# Changing a nanobody at its interface with a CENP-V/GFA domain

The target was a CENP-V/GFA domain-containing protein from Hypocreomycetidae, and the binder was a nanobody of 113 residues. Every structure and binding outcome here was a computed prediction, with no assay behind it.

Target sequence: MDPNNVPYECYCHCGATAFKIHHPALKSTTSKPPAPVLSCDCSICAINGYLLIYVFRDQVEFIRGWDDLKNYEFASKTRDHKFCGVCGTSVAIDYRGLLKAGDVIGVNARVIQGVDIKTLNLEVFDGKAYQAQYNRQHK

Starting nanobody: EVQLVESGGGVVQPGGSLRLSCVASRIFEIGYVMAWYRQTPGNQRDWLATIKGSGSTIYADSVKGRFTVSRDNAKNTVYLQMNSLRPEDTALYYCRDEYFGYWGQGTLVTVSS

Modelled complex:
Amino acid sequence: MDPNNVPYECYCHCGATAFKIHHPALKSTTSKPPAPVLSCDCSICAINGYLLIYVFRDQVEFIRGWDDLKNYEFASKTRDHKFCGVCGTSVAIDYRGLLKAGDVIGVNARVIQGVDIKTLNLEVFDGKAYQAQYNRQHK
Amino acid sequence: EVQLVESGGGVVQPGGSLRLSCVASRIFEIGYVMAWYRQTPGNQRDWLATIKGSGSTIYADSVKGRFTVSRDNAKNTVYLQMNSLRPEDTALYYCRDEYFGYWGQGTLVTVSS
């Protein structure tokens, strides 16, 4: 565990899904800028409002409801866009262990408690270009 | 396998220069937002500089004007150019991928006469 990681509680709007993560601080500290948050402009990320941070699956404390989340898959169907079937919250993207970075989960920062979305250190990613290229290669 | 490998450390006199390199395995999955840190014995790693995918850079006050971070995407490499080195810059220097949190092994810089 990186000693600079801090704990965060995560839940959907209705609370049916809850989990805890550790991640570098999402707000400024006296010694460094806030950890970056990925703002992808591809259609699914724009429509669902994903603001993504990444955590390793084996370091997530799943409390309740993760296995009850609904999955939306499209194109190559290699990614589960997980949302709460009760309240509709877009919770996370599960990459199913297929990223070379490791078995990570992309958590929507909107479900992280104690975080002011307006102050996030957003890094814009051209997801439209990436998704179009990916879809052409995997059709 | 995901790896970050730093290189370019060594011994240099005060006022000298060194260029560190950090080779990352992939730009899109790792190395998109990269940072340099340094560590002295008994202390936590101090953040020095960040370079984003856009090319924009941010520096800690202690190194602003002396250190420059840059990247070569064709080589999956991030550089730290260190000029006007001082004895207090002596440290183990690390690169880090700021999205997934991978660290390199570190490269030692010693500034002494």
């Amino acid at each position: 565990m990186d000693p600079n990681n801090v704990p965060y509680e995560c839940y959907c709007h209705c609370g049916a899904t809850a989990f805890k993560i550790h991640h570098p601080a999402l707000k400024s500290t006296t010694s460094k800028p806030p950890a970056p948050v990925l703002s992808c402009d591809c259609s699914i990320c724009a429509i669902n409002g994903y603001l993504l941070i990444y955590v390793f699956r084996d370091q997530v404390e799943f409390i309740r409801g993760w296995d009850d989340l609904k999955n939306y898959e499209f194109a190559s169907k290699t990614r589960d866009h997980k949302f709460c079937g009760v309240c509709g919250t877009s919770v996370a993207i599960d990459y199913r262990g297929l990223l070379k970075a490791g078995d990570v989960i992309g958590v929507n920062a909107r479900v992280i408690q104690g975080v002011d979305i307006k102050t996030l250190n957003l890094e814009v990613f051209d997801g439209k270009a990436y998704q179009a290229q990916y879809n052409r290669q995997h059709k | 396998e995901v790896q970050l490998v730093e290189s370019g450390g060594g011994v240099v006199q005060p006022g000298g220069s060194l260029r560190l390199s950090c080779v990352a395995s992939r730009i899109f999955e790792i190395g998109y937002v990269m940072a340099w840190y340094r560590q002295t014995p008994g202390n936590q790693r101090d953040w020095l500089a960040t370079i984003k995918g856009s090319g924009s850079t941010i520096y800690a006050d202690s190194v602003k004007g002396r250190f420059t971070v840059s990247r070569d995407n064709a080589k999956n490499t991030v550089y730290l150019q260190m000029n006007s080195l001082r004895p207090e810059d002596t440290a183990l220097y690390y690169c880090r991928d700021e999205y997934f949190g991978y660290w390199g092994q570190g490269t030692l810089v010693t500034v002494s006469s």

Numbering runs sequentially along each chain, without an antibody scheme. In the starting design, the binder's CDR3 laid Y99, F100 and Y102 across a largely nonpolar stretch of the target that included P36, L38, Y54, F56, A101 and V104. In CDR1, E29 met the target's L99 and K100, while Y32 and V33 lay against its E123. CDR2 also reached E123, and the framework met the target's D2, K32 and P33.

A script chose the changes, and each design was built on and compared with the incumbent, the best design up to that point.

Design 1. Changing R to K at position 96 and E to D at position 98, both in CDR3, was a large predicted loss for binding. K96 kept the salt bridge to the target's D2 and still sat near its like-charged K32. The shorter D98 gave up packing on the target's P36, only grazing P24 and K32. Lost reach may have mattered, though neither change was tried alone.

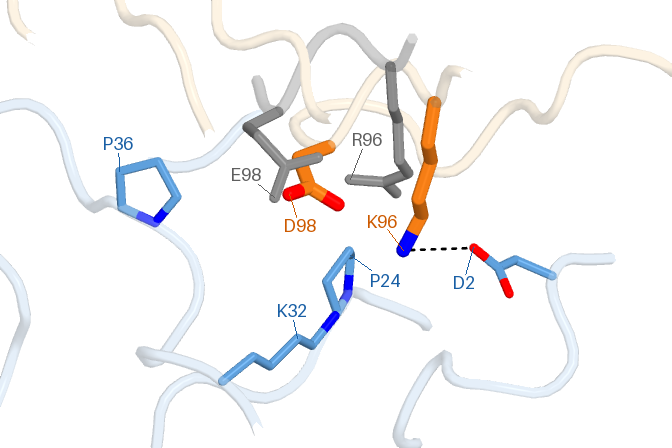
R to K at 96 and E to D at 98 near the target's D2, P24, K32 and P36, with old side chains gray, new ones orange and target residues blue. Dashes in these pictures mark polar contacts in a single prediction; some don't hold up in repeat predictions, and the text doesn't count them.

Design 2. Changing Y to P at position 99 and Y to T at position 102 greatly weakened predicted binding to the target. P99 still met the target's P36 and L38 but no longer reached Y54. T102 lost the tyrosine's packing on the target's F56 and its hydrogen bond to the A101 backbone. Removing both rings probably left this surface poorly covered.

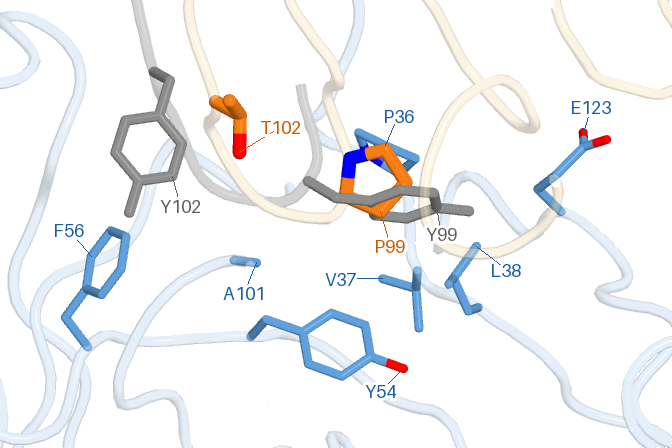
Y to P at 99 and Y to T at 102, with the target's P36, L38, Y54, F56 and A101.

Design 3. Changing Y to E at position 99 rendered the binder far less potent at binding the target in the prediction. The glutamate hydrogen-bonded to the target's H23 and the Y54 backbone, but stopped packing on P36 and L38. The new bonds apparently could not pay for putting a charge where a ring had covered nonpolar surface.

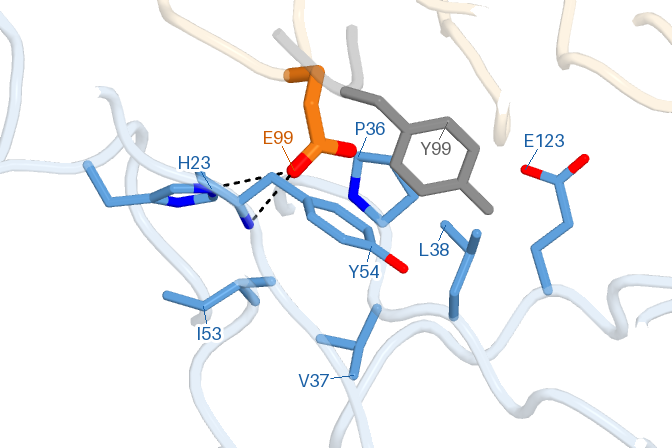
Y to E at 99, with the target's H23, P36, L38 and Y54.

Design 4. The change was E to S at position 29, in CDR1, and the binder's predicted hold on the target became much looser. The glutamate had packed against the target's L99 and K100 and hydrogen-bonded to the K100 backbone. Serine made no lasting contact, presumably being too short to reach that loop.

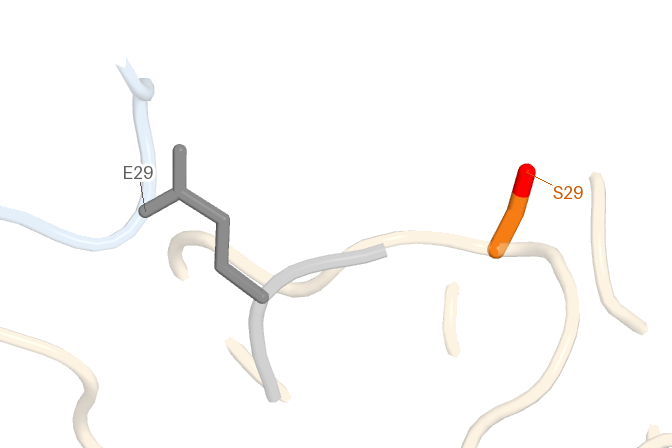
E to S at 29, with the old binder laid onto the new pose and no target residue near enough to draw.

Design 5. Changing F to E at position 100 made the binder bind the target far worse in the model. The phenylalanine had nestled against the target's Y54, A101 and V104, a poor setting for a carboxylate. The variant could not be placed reliably on the target, so its contacts were unknown.

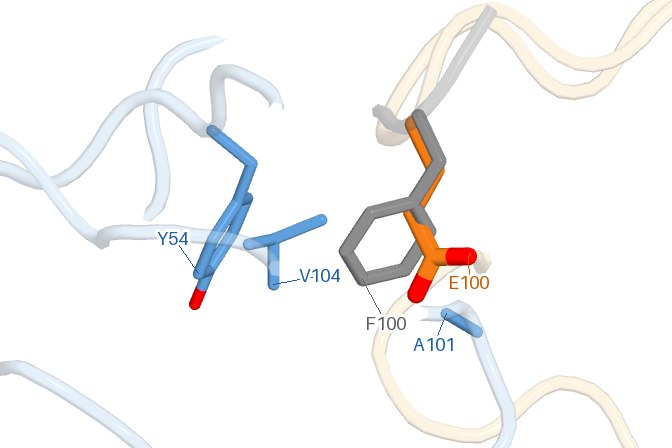
F to E at 100, laid onto the earlier design's pose beside the target's Y54, A101 and V104.

Design 6. With V to I at position 33 and G to L at position 53, predicted affinity for the target fell sharply. I33 kept the valine's contacts with the target's P36 and E123. In CDR2, L53 lost the glycine's backbone hydrogen bond to E123 and only brushed E123 and F125. That made position 53 the likelier cause, although the pairing left it unproven.

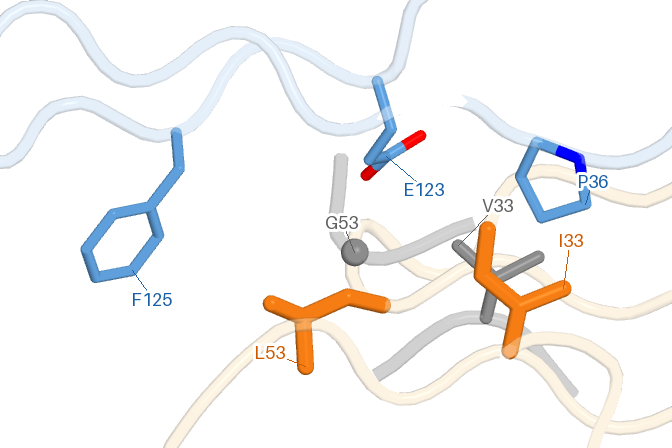
V to I at 33 and G to L at 53, with the target's P36, E123 and F125.

Design 7. Changing Y to K at position 99 was a predicted loss for binding. Lysine still packed on the target's L38 and Y54 but let go of P36. It cost less than glutamate had, perhaps because its longer hydrocarbon stem replaced more of the ring.

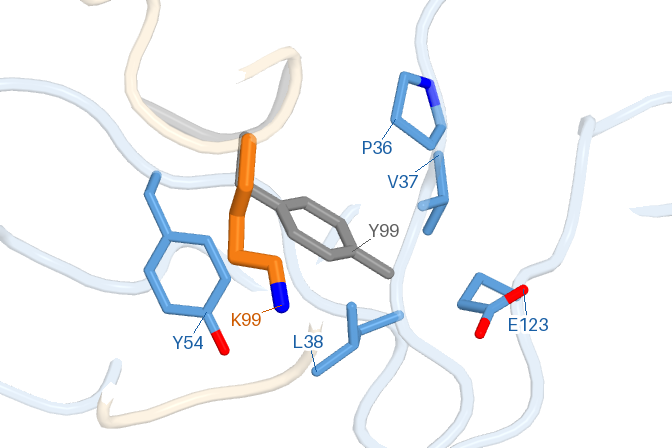
Y to K at 99, with the target's P36, L38 and Y54.

Design 8. Changing R to W at position 96 and Y to S at position 102 strengthened predicted binding to the target. W96 traded the salt bridge to the target's D2 for packing on N4 and P24, and removed a positive charge from beside K32. S102 made no steady contact, but the binder's V2 took over packing on the target's F56, while its F28 gained A101 and its I30 gained F125. The benefit may have come from this wider resettling. This design became the incumbent, carrying both changes forward.

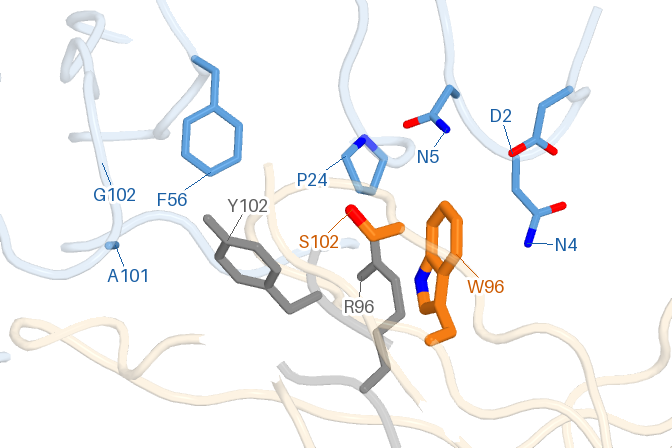
R to W at 96 and Y to S at 102, with the target's D2, N4, P24, F56 and A101.

Design 9. Changing I to F at position 30 and V to F at position 33, both in CDR1, rendered the binder more potent at binding the target in the prediction. I30 had touched the target's Y54, Y95 and F125, and F30 extended this to L38, L99 and Y130. F33 kept the target's P36 and reached E123. A broad ring seemed well suited to the aromatic and leucine cluster around position 30, though the credit could not be divided. Both changes entered the new incumbent.

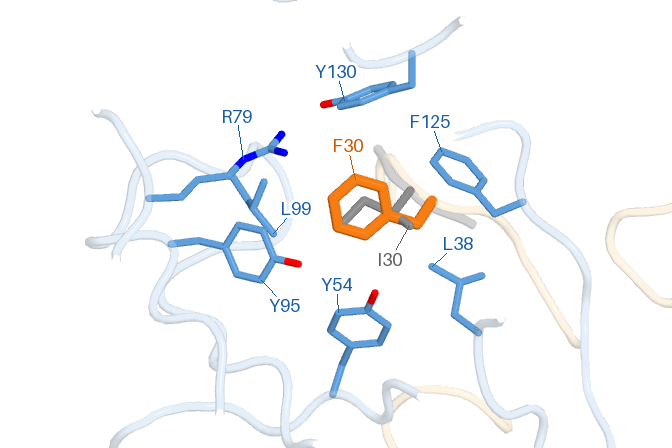
I to F at 30, among the target's L38, Y54, Y95, L99, F125 and Y130.

Design 10. The changes were F to M at position 28 and K to R at position 52, and the predicted hold on the target became looser. M28 packed on the target's Y54 as the ring had. R52 touched the target's E123 without the lysine's salt bridge, although the binder's S54 gained hydrogen bonds there. Either the lost ring or the lost ion pair could have been responsible.

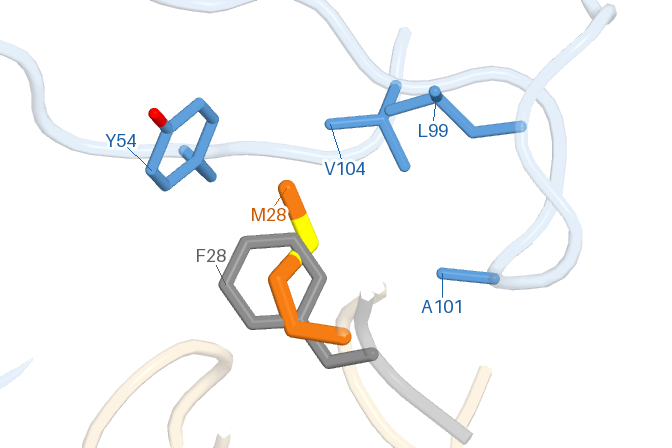
F to M at 28, near the target's Y54, L99, A101 and V104.

Design 11. Changing F to V at position 30 and Y to F at position 99 made the binder bind the target far worse in the model. V30 retained only the target's L38 and F125. F99 packed on P36, L38 and Y54 but lacked the backbone hydrogen bond to the target's H23 that Y99 made in the incumbent. Bonds to the target's D2 and N5 also vanished. Underfilling the cluster at position 30 was a plausible cause, but was not isolated.

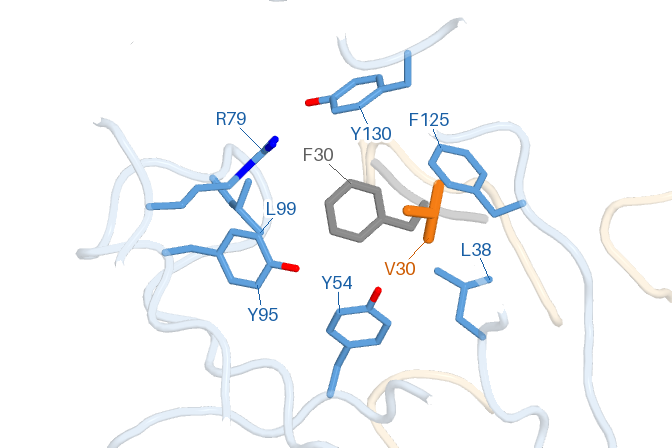
F to V at 30, with the target's L38, Y54, Y95, L99, F125 and Y130.

Design 12. With E to N at position 29 and E to Y at position 98, predicted affinity for the target roughly held. N29 kept the target's L99 and K100, including the K100 backbone bond, but lost Y130 and the bond to A101. Y98 exchanged a salt bridge with the target's K32 for packing from K32 through P36 and a hydrogen bond to the P33 backbone. Gains and losses may have cancelled, and the incumbent stayed.

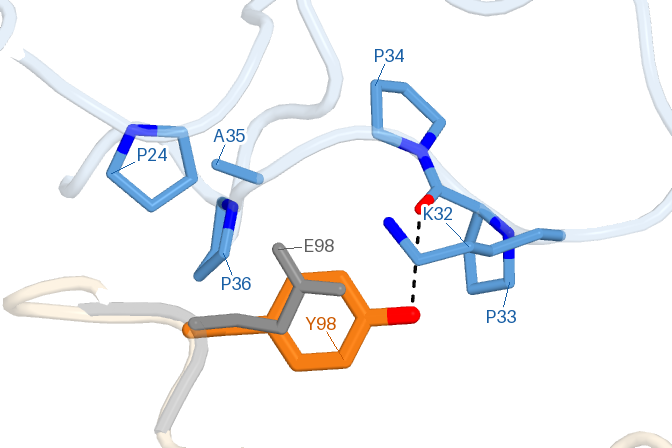
E to Y at 98, beside the target's K32, P33, P34, A35 and P36.

Design 13. Changing F to Y at position 33 was predicted to be about binding-neutral. The ring still packed on the target's P36 and E123, and tyrosine added a hydrogen bond to N121. That bond may simply have replaced one with water, and F33 was retained.

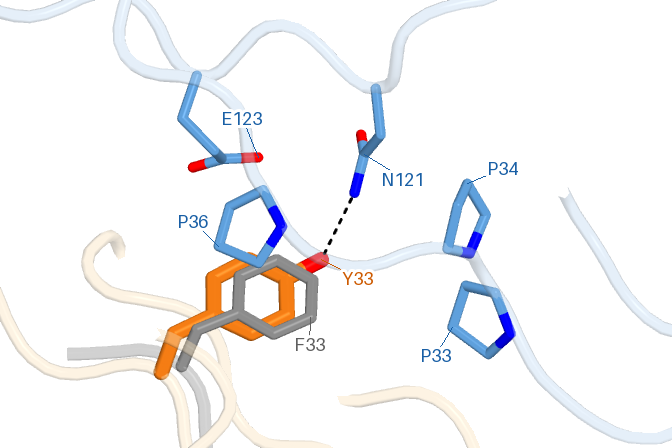
F to Y at 33, with the target's P36, N121 and E123.

Design 14. Changing I to F at position 58, in CDR2, strengthened predicted binding to the target. Both side chains packed on the target's P33, but an aromatic face often fits a proline ring well. The binder's E98 also gained packing on the target's P24, A35 and P36, suggesting a snugger fit nearby. This design became the incumbent.

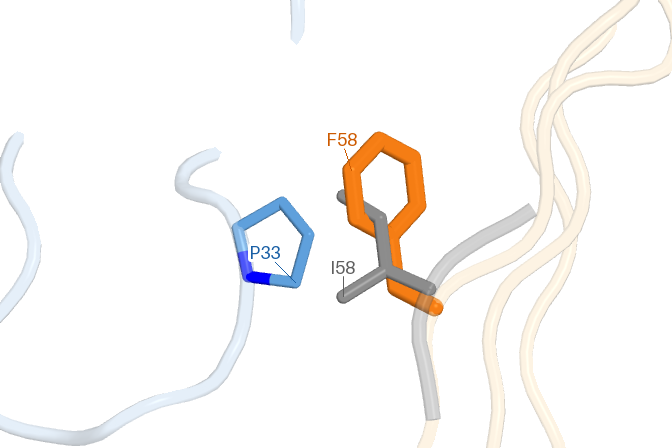
I to F at 58, against the target's P33.

Design 15. Changing F to W at position 28 and F to L at position 30 rendered the binder less potent at binding the target in the prediction. W28 added the target's L99 to its contacts with Y54 and A101, while L30 lost Y95, L99 and Y130. The binder's E29 also lost L99 and its bond to the A101 backbone. As in design 11, a smaller residue at 30 accompanied a loss, again alongside another change.

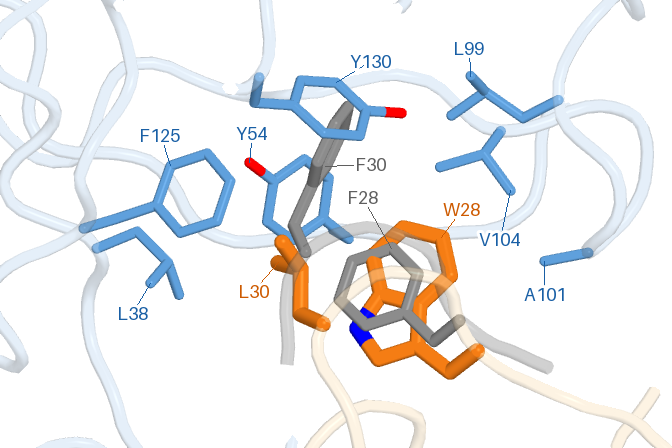
F to W at 28 and F to L at 30, with the target's L38, Y54, L99, A101, F125 and Y130.

The best design overall was design 14, which differed from the start by F30, F33, F58, W96 and S102. It was predicted to bind far better than the starting nanobody, with a confidently modelled interface.

Final nanobody: EVQLVESGGGVVQPGGSLRLSCVASRIFEFGYFMAWYRQTPGNQRDWLATIKGSGSTFYADSVKGRFTVSRDNAKNTVYLQMNSLRPEDTALYYCWDEYFGSWGQGTLVTVSS

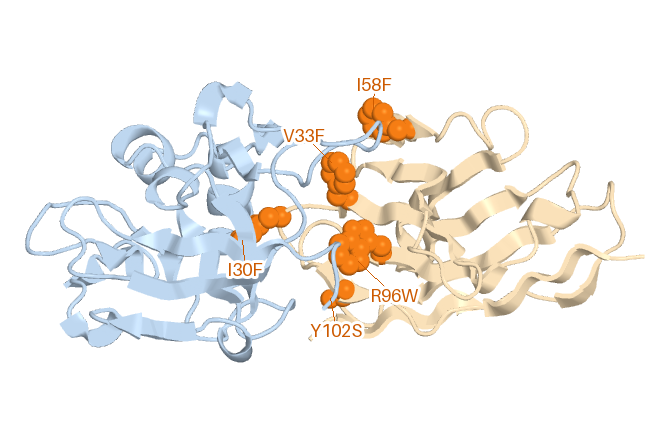
The final complex, with the target pale blue, the binder pale orange and side chains that differ from the start as orange spheres.

For this target, the predictions favored aromatic coverage of nonpolar surface. The clearest evidence came from single changes: keeping the binder's Y99 over the target's P36 and Y54, keeping F100 against Y54, A101 and V104, and placing F58 on P33. Paired changes also supported F30 in the cluster around the target's Y95 and F125, and W96 by N4 and P24. At position 33, F and Y served about equally.

Among polar contacts, the predictions favored a side chain at 29 long enough to reach the target's K100 backbone, as E and N did. More tentatively, they favored keeping K52 and G53 beside the target's E123. They argued against a charge at 99, glutamate at 100, serine at 29 and, less certainly, smaller residues at 30. They also warned against trusting an added hydrogen bond to make up for lost packing.